# Editing a minibinder against a bacterial DUF3795 protein

The target is a bacterial DUF3795 domain-containing protein.

Target sequence: MEIRMTNKELLSPCGLYCGVCGIYYADKKDDAALKIKFAAAYGDTPDKIACNGCLSSSPYWFCKSCPIKSCTSGKGIEGCHQCGEFPCSTIESFPIPEARKNMLRAIPRWRELGTEKWIMEEENLFTCKKCGSLNFRGGRKCRQCGEMMI

Starting binder: SLRKLAKRIVKSIIKLLDKRGGDDEDFGAFVQREIFKSVRETGAENNLSDAEKFELFSLVAHEIFRELPNLEDYMHAIQ

The two are predicted to dock like this:
Amino acid sequence: MEIRMTNKELLSPCGLYCGVCGIYYADKKDDAALKIKFAAAYGDTPDKIACNGCLSSSPYWFCKSCPIKSCTSGKGIEGCHQCGEFPCSTIESFPIPEARKNMLRAIPRWRELGTEKWIMEEENLFTCKKCGSLNFRGGRKCRQCGEMMI
Amino acid sequence: SLRKLAKRIVKSIIKLLDKRGGDDEDFGAFVQREIFKSVRETGAENNLSDAEKFELFSLVAHEIFRELPNLEDYMHAIQ
């Protein structure tokens, strides 16, 4: 079993932990094929598939002014796990359905487990059970060994 | 404000879907790409802030799902 260090710098207030984000993965792994695939999916160019995290100074353009980030910052909370209104209309009406589904799953777990244990749970959820490689949300096959990521 | 821009984008995307027909089974991916692209291009043309572009995306996405109710289930397969 691989011991993994938690990375609180990759937290996202909405519960979409950036350490398992596909754009972050493609950028940090310098995965040219994934950059092409994500560029096609987002109507962008491969050189624009770059991100240092949702809360960093250089997130992917779509994440720059996320209303969830603005909301939690205005309330002075770390994330939606500290908000009594969750799930709120902003979450329930989030315009990307798979992101909404993941937020609705992740935030209750973050609240229950606390940040460090929750990051470990999120990473484990997207870790290939055959080879132990960390993958990303929405990936169907492990990028390292090809095992199905159901 | 942004509602007028969203209506133009939605009409344009629906028109592109009609022209494309059904010869590509990956039409959900096509729609998602066109929404992102149209919002980015329209935002640049109108000097929209990043927050305004996000709101524009949301308005377009919700209207597209209203026009094409099965599409929402299909788009999650791209993530």

The structures and binding effects described here may be plausible, but all are computed predictions rather than measurements.

## Round 1: R to L at position 40

With leucine at this spot in the binder's second helix, predicted binding is improved. The arginine lies against target D44 and W61 and hydrogen bonds to the backbone of target Y42 and G43. Leucine gives up those bonds but keeps the packing, which suggests that a compact nonpolar side chain is enough beside the tryptophan ring.

Elsewhere, binder D50 gains a salt bridge to target K64, while binder F54 loses touch with target C66, and binder H76 and Q79 with target E98. This design becomes the baseline.

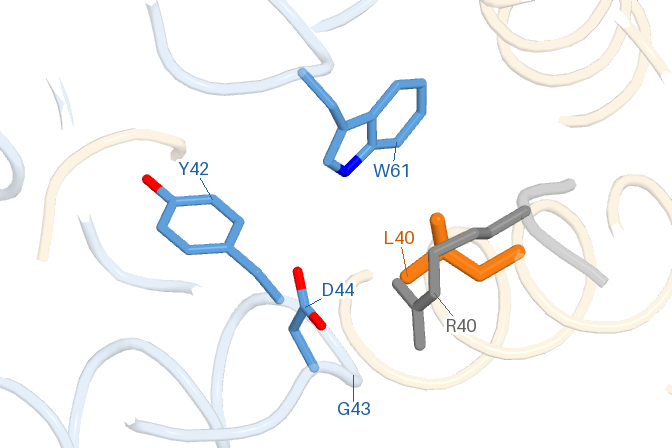
R to L at position 40, with the old side chain in gray, the new one in orange, and target Y42, G43, D44 and W61 in blue. Throughout, dashed lines are the polar contacts of just the one model drawn; the discussion ignores those that don't recur across predictions.

## Round 2: K to M at position 53

Methionine here, in the binder's third helix, leaves predicted binding essentially unchanged. Both side chains rest on target W61, so the hydrocarbon stem of lysine may already supply what methionine offers. Binder F54 regains its contact with target C66, to no evident benefit. The baseline keeps K53.

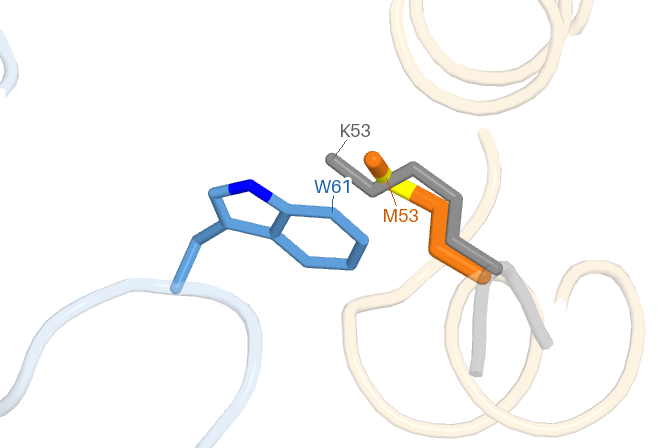
K to M at position 53, beside target W61.

## Round 3: Q to V at position 32 and A to M at position 77

These edits, in helix 2 and the binder's C-terminal loop, make a poorer predicted binder. Binder Q32 only grazes target Y42, and valine only grazes target A41. Binder A77 has no stable partner, whereas methionine reaches target K37 and F38.

Binder M75 and I78 also settle against target I96 and Y42, respectively, and binder A51 gains a backbone hydrogen bond to target S65. These added contacts do not explain the decline. Both edits are dropped.

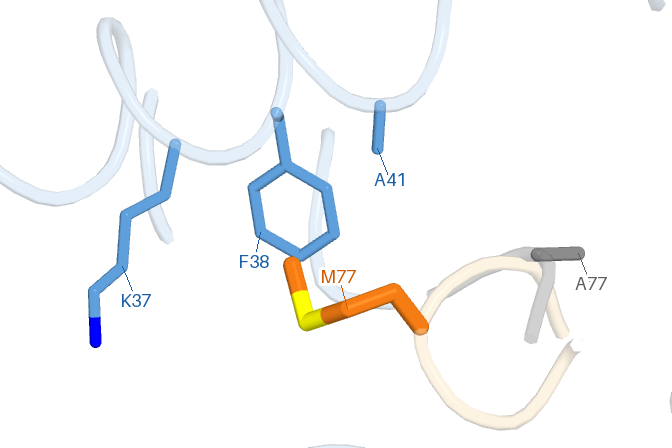
A to M at position 77 near target K37, F38 and A41, with the old binder overlaid on the new pose.

## Round 4: I to F at position 78

Predicted affinity stays about level with phenylalanine in this part of the binder's loop. The isoleucine makes no lasting contact, and the ring merely brushes target E98, apparently finding no nonpolar surface to cover. The baseline stands.

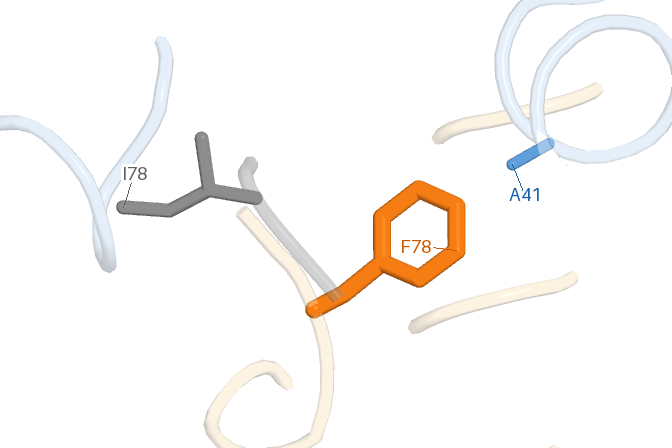
I to F at position 78, with target A41 shown and the old binder overlaid on the new pose.

## Round 5: A to P at position 77

Proline in the loop is computed to be neutral. It restricts the backbone, which can help a loop hold a useful shape, but neither alanine nor proline engages the target consistently here. Binder A77 stays.

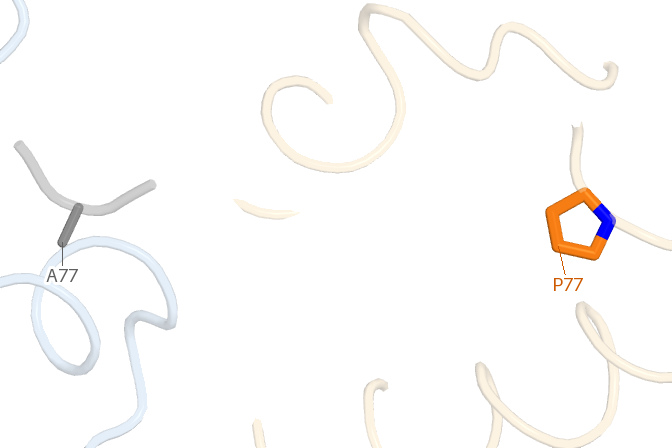
A to P at position 77, with the old binder overlaid on the new pose and no target residue near enough to draw.

## Round 6: N to Q at position 70 and I to F at position 78

Predicted binding is about unchanged by this pair of loop edits. Neither position holds a stable contact with the target before or after, and neither edit is carried forward.

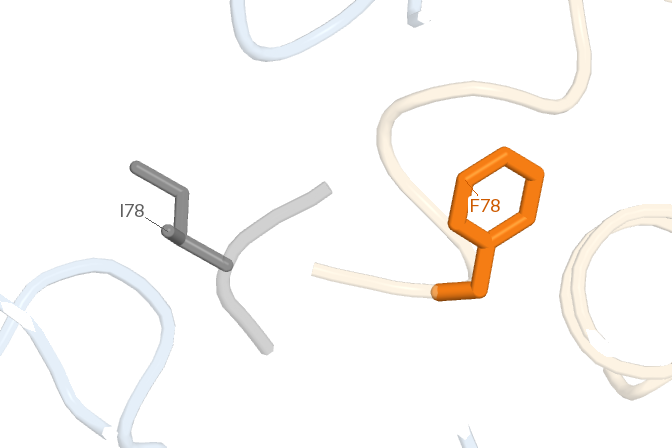
I to F at position 78, with the old binder superimposed on the new pose and no target residue within drawing range.

## Round 7: Q to V at position 32 and I to F at position 78

This combination is predicted to bind more weakly. Valine loses the glutamine's faint touch on target Y42. Binder F78 now lies against target A41 and Y42, while binder F36 loses contact with target I96.

Since F78 alone is neutral on the same baseline, suspicion falls on the valine. Its side chain branches close to the backbone and generally suits a helix less well than glutamine, which may be the cost. The pair is discarded.

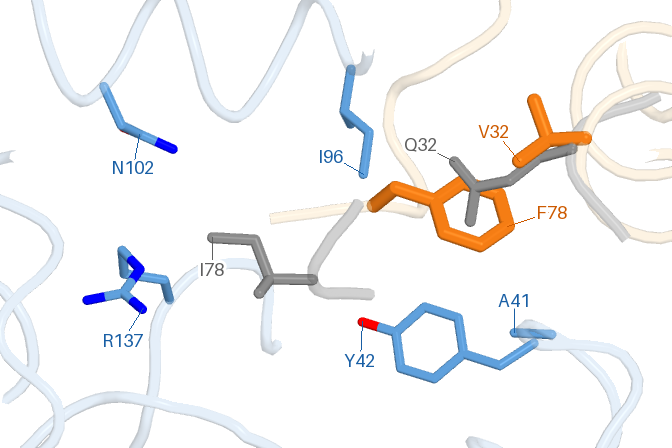
I to F at position 78 and Q to V at position 32, with target A41, Y42, I96, N102 and R137.

## Round 8: F to Q at position 27 and I to F at position 78

Predicted affinity increases with these two edits. Binder position 27, in helix 2, has no regular target contact as either residue. Position 78, however, goes from unengaged to nestled among target I23, Y42, Y60, F62 and I96, with a backbone hydrogen bond to Y42. Such aromatic and aliphatic neighbors are a natural fit for a phenyl ring.

Binder Q32 also gains a hydrogen bond to the backbone of target A41, binder D73 forms a salt bridge with target K101, and binder A77 meets target Y42. F78 does not find this pocket in earlier rounds, so Q27 may help indirectly, perhaps by changing how the loop sits. The credit belongs to the pair, and both enter the baseline.

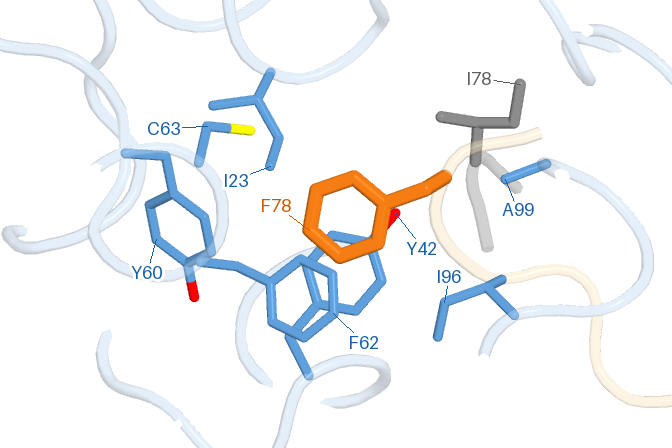
I to F at position 78, among target I23, Y42, Y60, F62 and I96.

## Round 9: F to G at position 36

Glycine at this helix 2 position is computed to be unfavorable. Binder F36 presses into the aromatic cluster of target Y42, W61 and F62, while glycine only skims target Y42 and G43. The loop suffers too: binder A77 leaves target Y42, and binder F78 loses both its contact with target I23 and its backbone hydrogen bond.

Removing the ring probably leaves a gap, and glycine may also loosen the helix. The baseline retains F36.

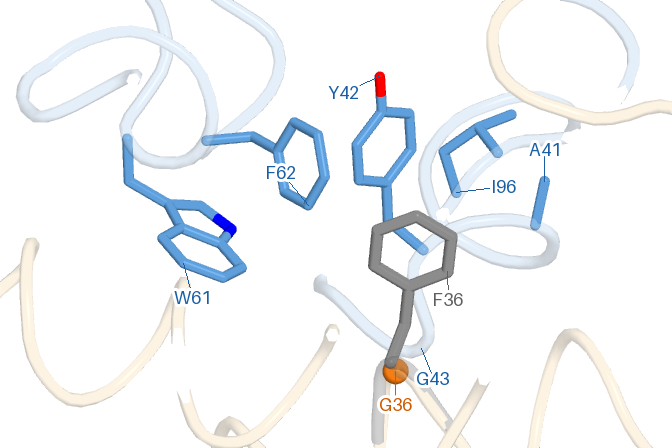
F to G at position 36, with target Y42, G43, W61 and F62.

## Round 10: Q to V at position 32 and D to K at position 73

Together, these helix and loop edits reduce predicted binding. Valine's side chain cannot make the glutamine's hydrogen bond to the backbone of target A41. Reversing the charge at binder position 73 removes the salt bridge to target K101, and the new lysine finds no steady partner.

Either loss could matter, and a new contact between binder M75 and target I96 does not make up the difference. Neither edit is kept.

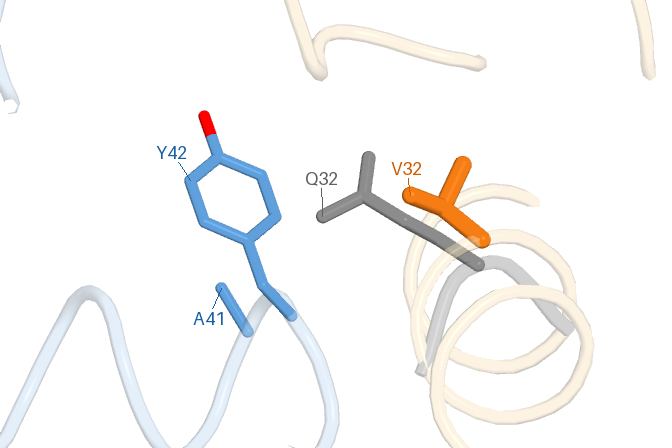
Q to V at position 32, beside target A41 and Y42.

## Round 11: A to F at position 51 and F to L at position 57

Predicted affinity decreases sharply with these helix 3 edits. Binder A51 hardly reaches target S65, whereas phenylalanine leans on it and makes a backbone hydrogen bond to it. Binder F57 covers target F62, P95 and I96; leucine keeps the first two but trades I96 for target W61. Binder F78 also slips away from target I23.

The smaller leucine may fill this nonpolar patch less well, though the added bulk at position 51 could also be responsible. The baseline is unaltered.

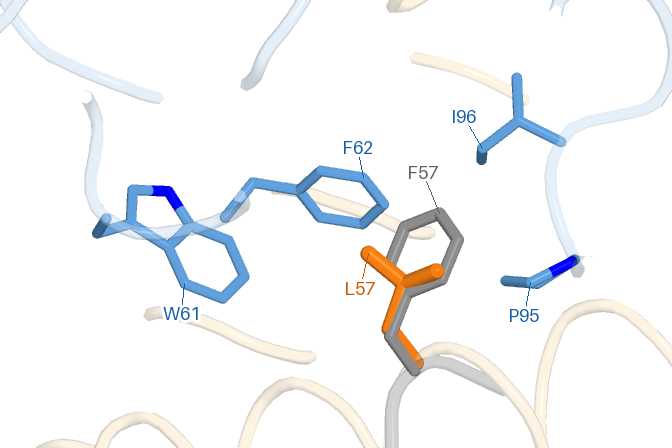
F to L at position 57, with target W61, F62, P95 and I96.

## Round 12: K to R at position 37

Swapping one positive residue for another in helix 2 makes no appreciable difference to predicted binding. Binder K37 lightly touches target Y42 and G43, and arginine sits more firmly against G43. That closer contact seems to add little, and the lysine remains.

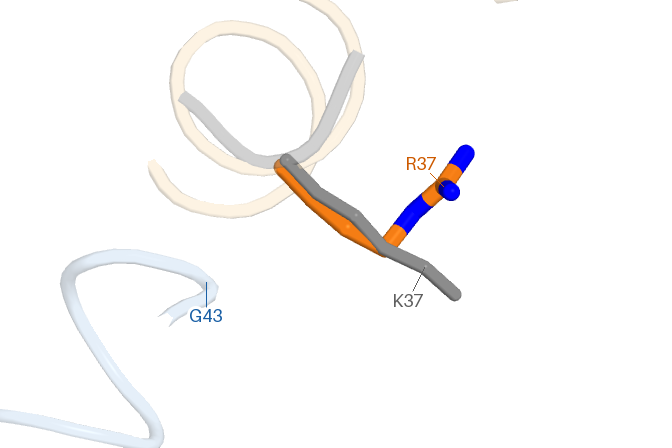
K to R at position 37, next to target G43.

## Round 13: F to K at position 36, A to R at position 51, H to T at position 62 and A to F at position 77

These edits, spread over helices 2 and 3 and the loop, give a far poorer predicted binder. In the baseline, binder F36 occupies the target's aromatic cluster, A51 grazes target S65, H62 rests on target S93 and hydrogen bonds to its backbone, and A77 touches target Y42.

The edited binder cannot be placed reliably on the target, so there are no new contacts to interpret. Putting a charge where F36 sits is plausibly costly, but no single edit can be blamed. All four are rejected.

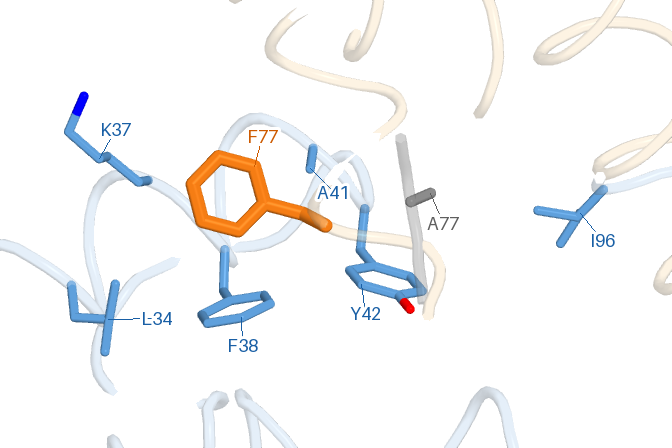
A to F at position 77, with target L34, K37, F38, A41, Y42 and I96.

## Round 14: I to L at position 35, F to L at position 65, M to I at position 75 and H to K at position 76

The design with these four edits is predicted to bind more tightly. Binder position 35, in helix 2, has no steady target contact either way, and L65 in helix 3 rests on target P97 as the phenylalanine does. In the loop, the glancing contacts of M75 with target I96, P97 and E98 give way to firm packing of I75 against P97. Binder K76 lies against target E98, which the histidine only brushes.

A snugger loop, a positive charge near a glutamate and leucine's preference for helices could each contribute, but their effects cannot be separated. All four join the baseline.

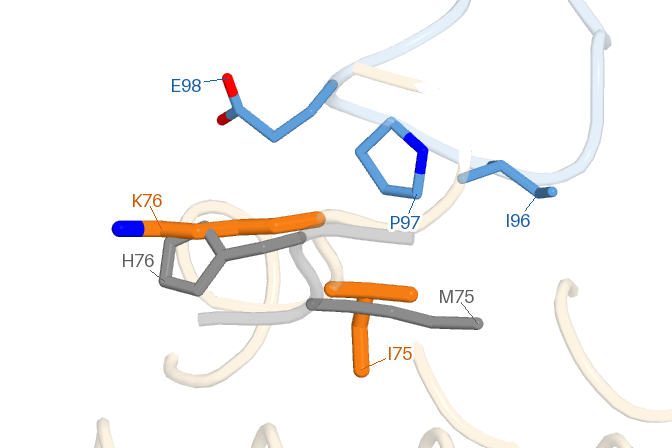
M to I at position 75 and H to K at position 76, along target I96, P97 and E98.

## Round 15: F to Y at position 36 and F to N at position 54

Predicted binding is greatly reduced when these two helix positions become more polar. Binder Y36 keeps target Y42 but loses W61 and F62. Binder F54 spans target F62, C66, P67, F94 and P95; asparagine retains only F62, while hydrogen bonding to the backbone of target F62 and S65.

Binder Q32 and Q79 also lose their hydrogen bonds to target A41 and N102, respectively, although binder H62 gains a contact with target P95. The new polar bonds appear to be a poor trade for broad nonpolar packing, though neither edit is tested alone. Both phenylalanines stay.

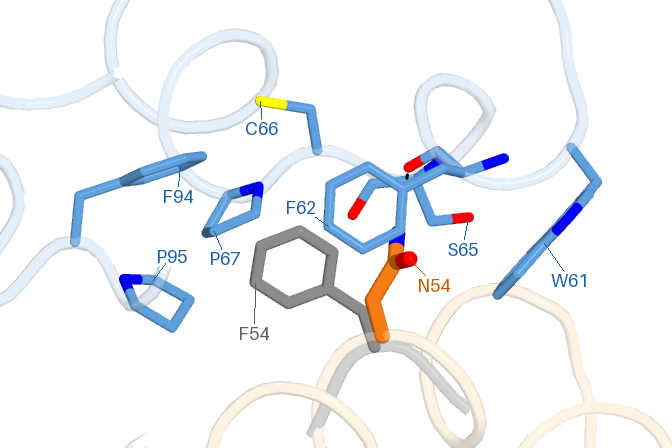
F to N at position 54, with target F62, S65, C66, P67, F94 and P95.

## Round 16: R to E at position 33

This charge reversal in helix 2 is computed to be unfavorable. Binder R33 lies against target A40, while the shorter glutamate scarcely reaches A40 and A41. The arginine has no salt bridge to the target to lose, so lost packing is a plausible cause, though charge may matter too. Binder Q79 picks up a contact with target E98, but the edit is not kept.

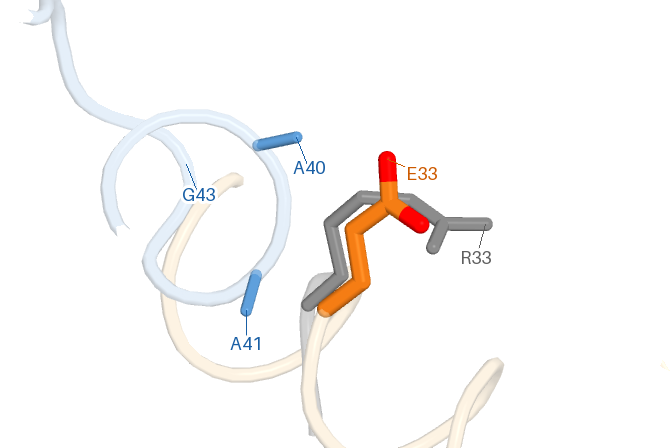
R to E at position 33, near target A40, A41 and G43.

## The final design

The best design is the baseline from round 14, which differs from the start by Q27, L35, L40, L65, I75, K76 and F78. It is a far better predicted binder than the starting design, and its interface is modelled with confidence.

Final binder: SLRKLAKRIVKSIIKLLDKRGGDDEDQGAFVQRELFKSVLETGAENNLSDAEKFELFSLVAHEILRELPNLEDYIKAFQ

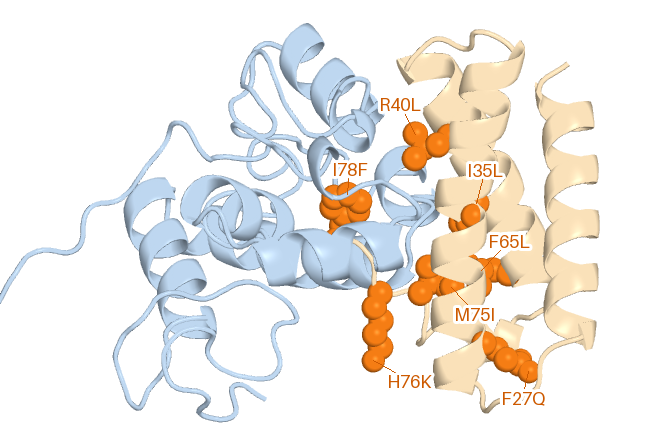
The whole final complex, with the target in pale blue, the binder in pale orange and side chains that differ from the start as orange spheres.

## What this target wants from a binder

The predictions favor an aromatic core. Binder F36 meets target Y42, W61 and F62, while binder F54 and F57 cover the surface around target F62 and P95. Binder F78 fills the pocket lined by target I23, Y42, Y60, F62 and I96, a fit seen only in designs that also carry Q27.

Around that core, they favor leucine at binder position 40 against target W61. Binder L65 and I75 on target P97, and K76 beside target E98, are favored as a set with L35. Polar residues complete the modelled interface: binder Q32 and H62 hydrogen bond to the target backbone, R33 rests on target A40, E72 forms a salt bridge with target R100, and Q79 makes backbone hydrogen bonds with target N102 and R137.

The predictions argue against removing the ring at binder position 36 or placing glutamate at 33. Designs with valine at 32, or with smaller or more polar residues at 36, 54 or 57, consistently fare worse, though most of that evidence comes from combined edits. Extra contacts at the edge do not reliably raise predicted affinity, so the favored course is to keep the aromatic packing intact and refine around it.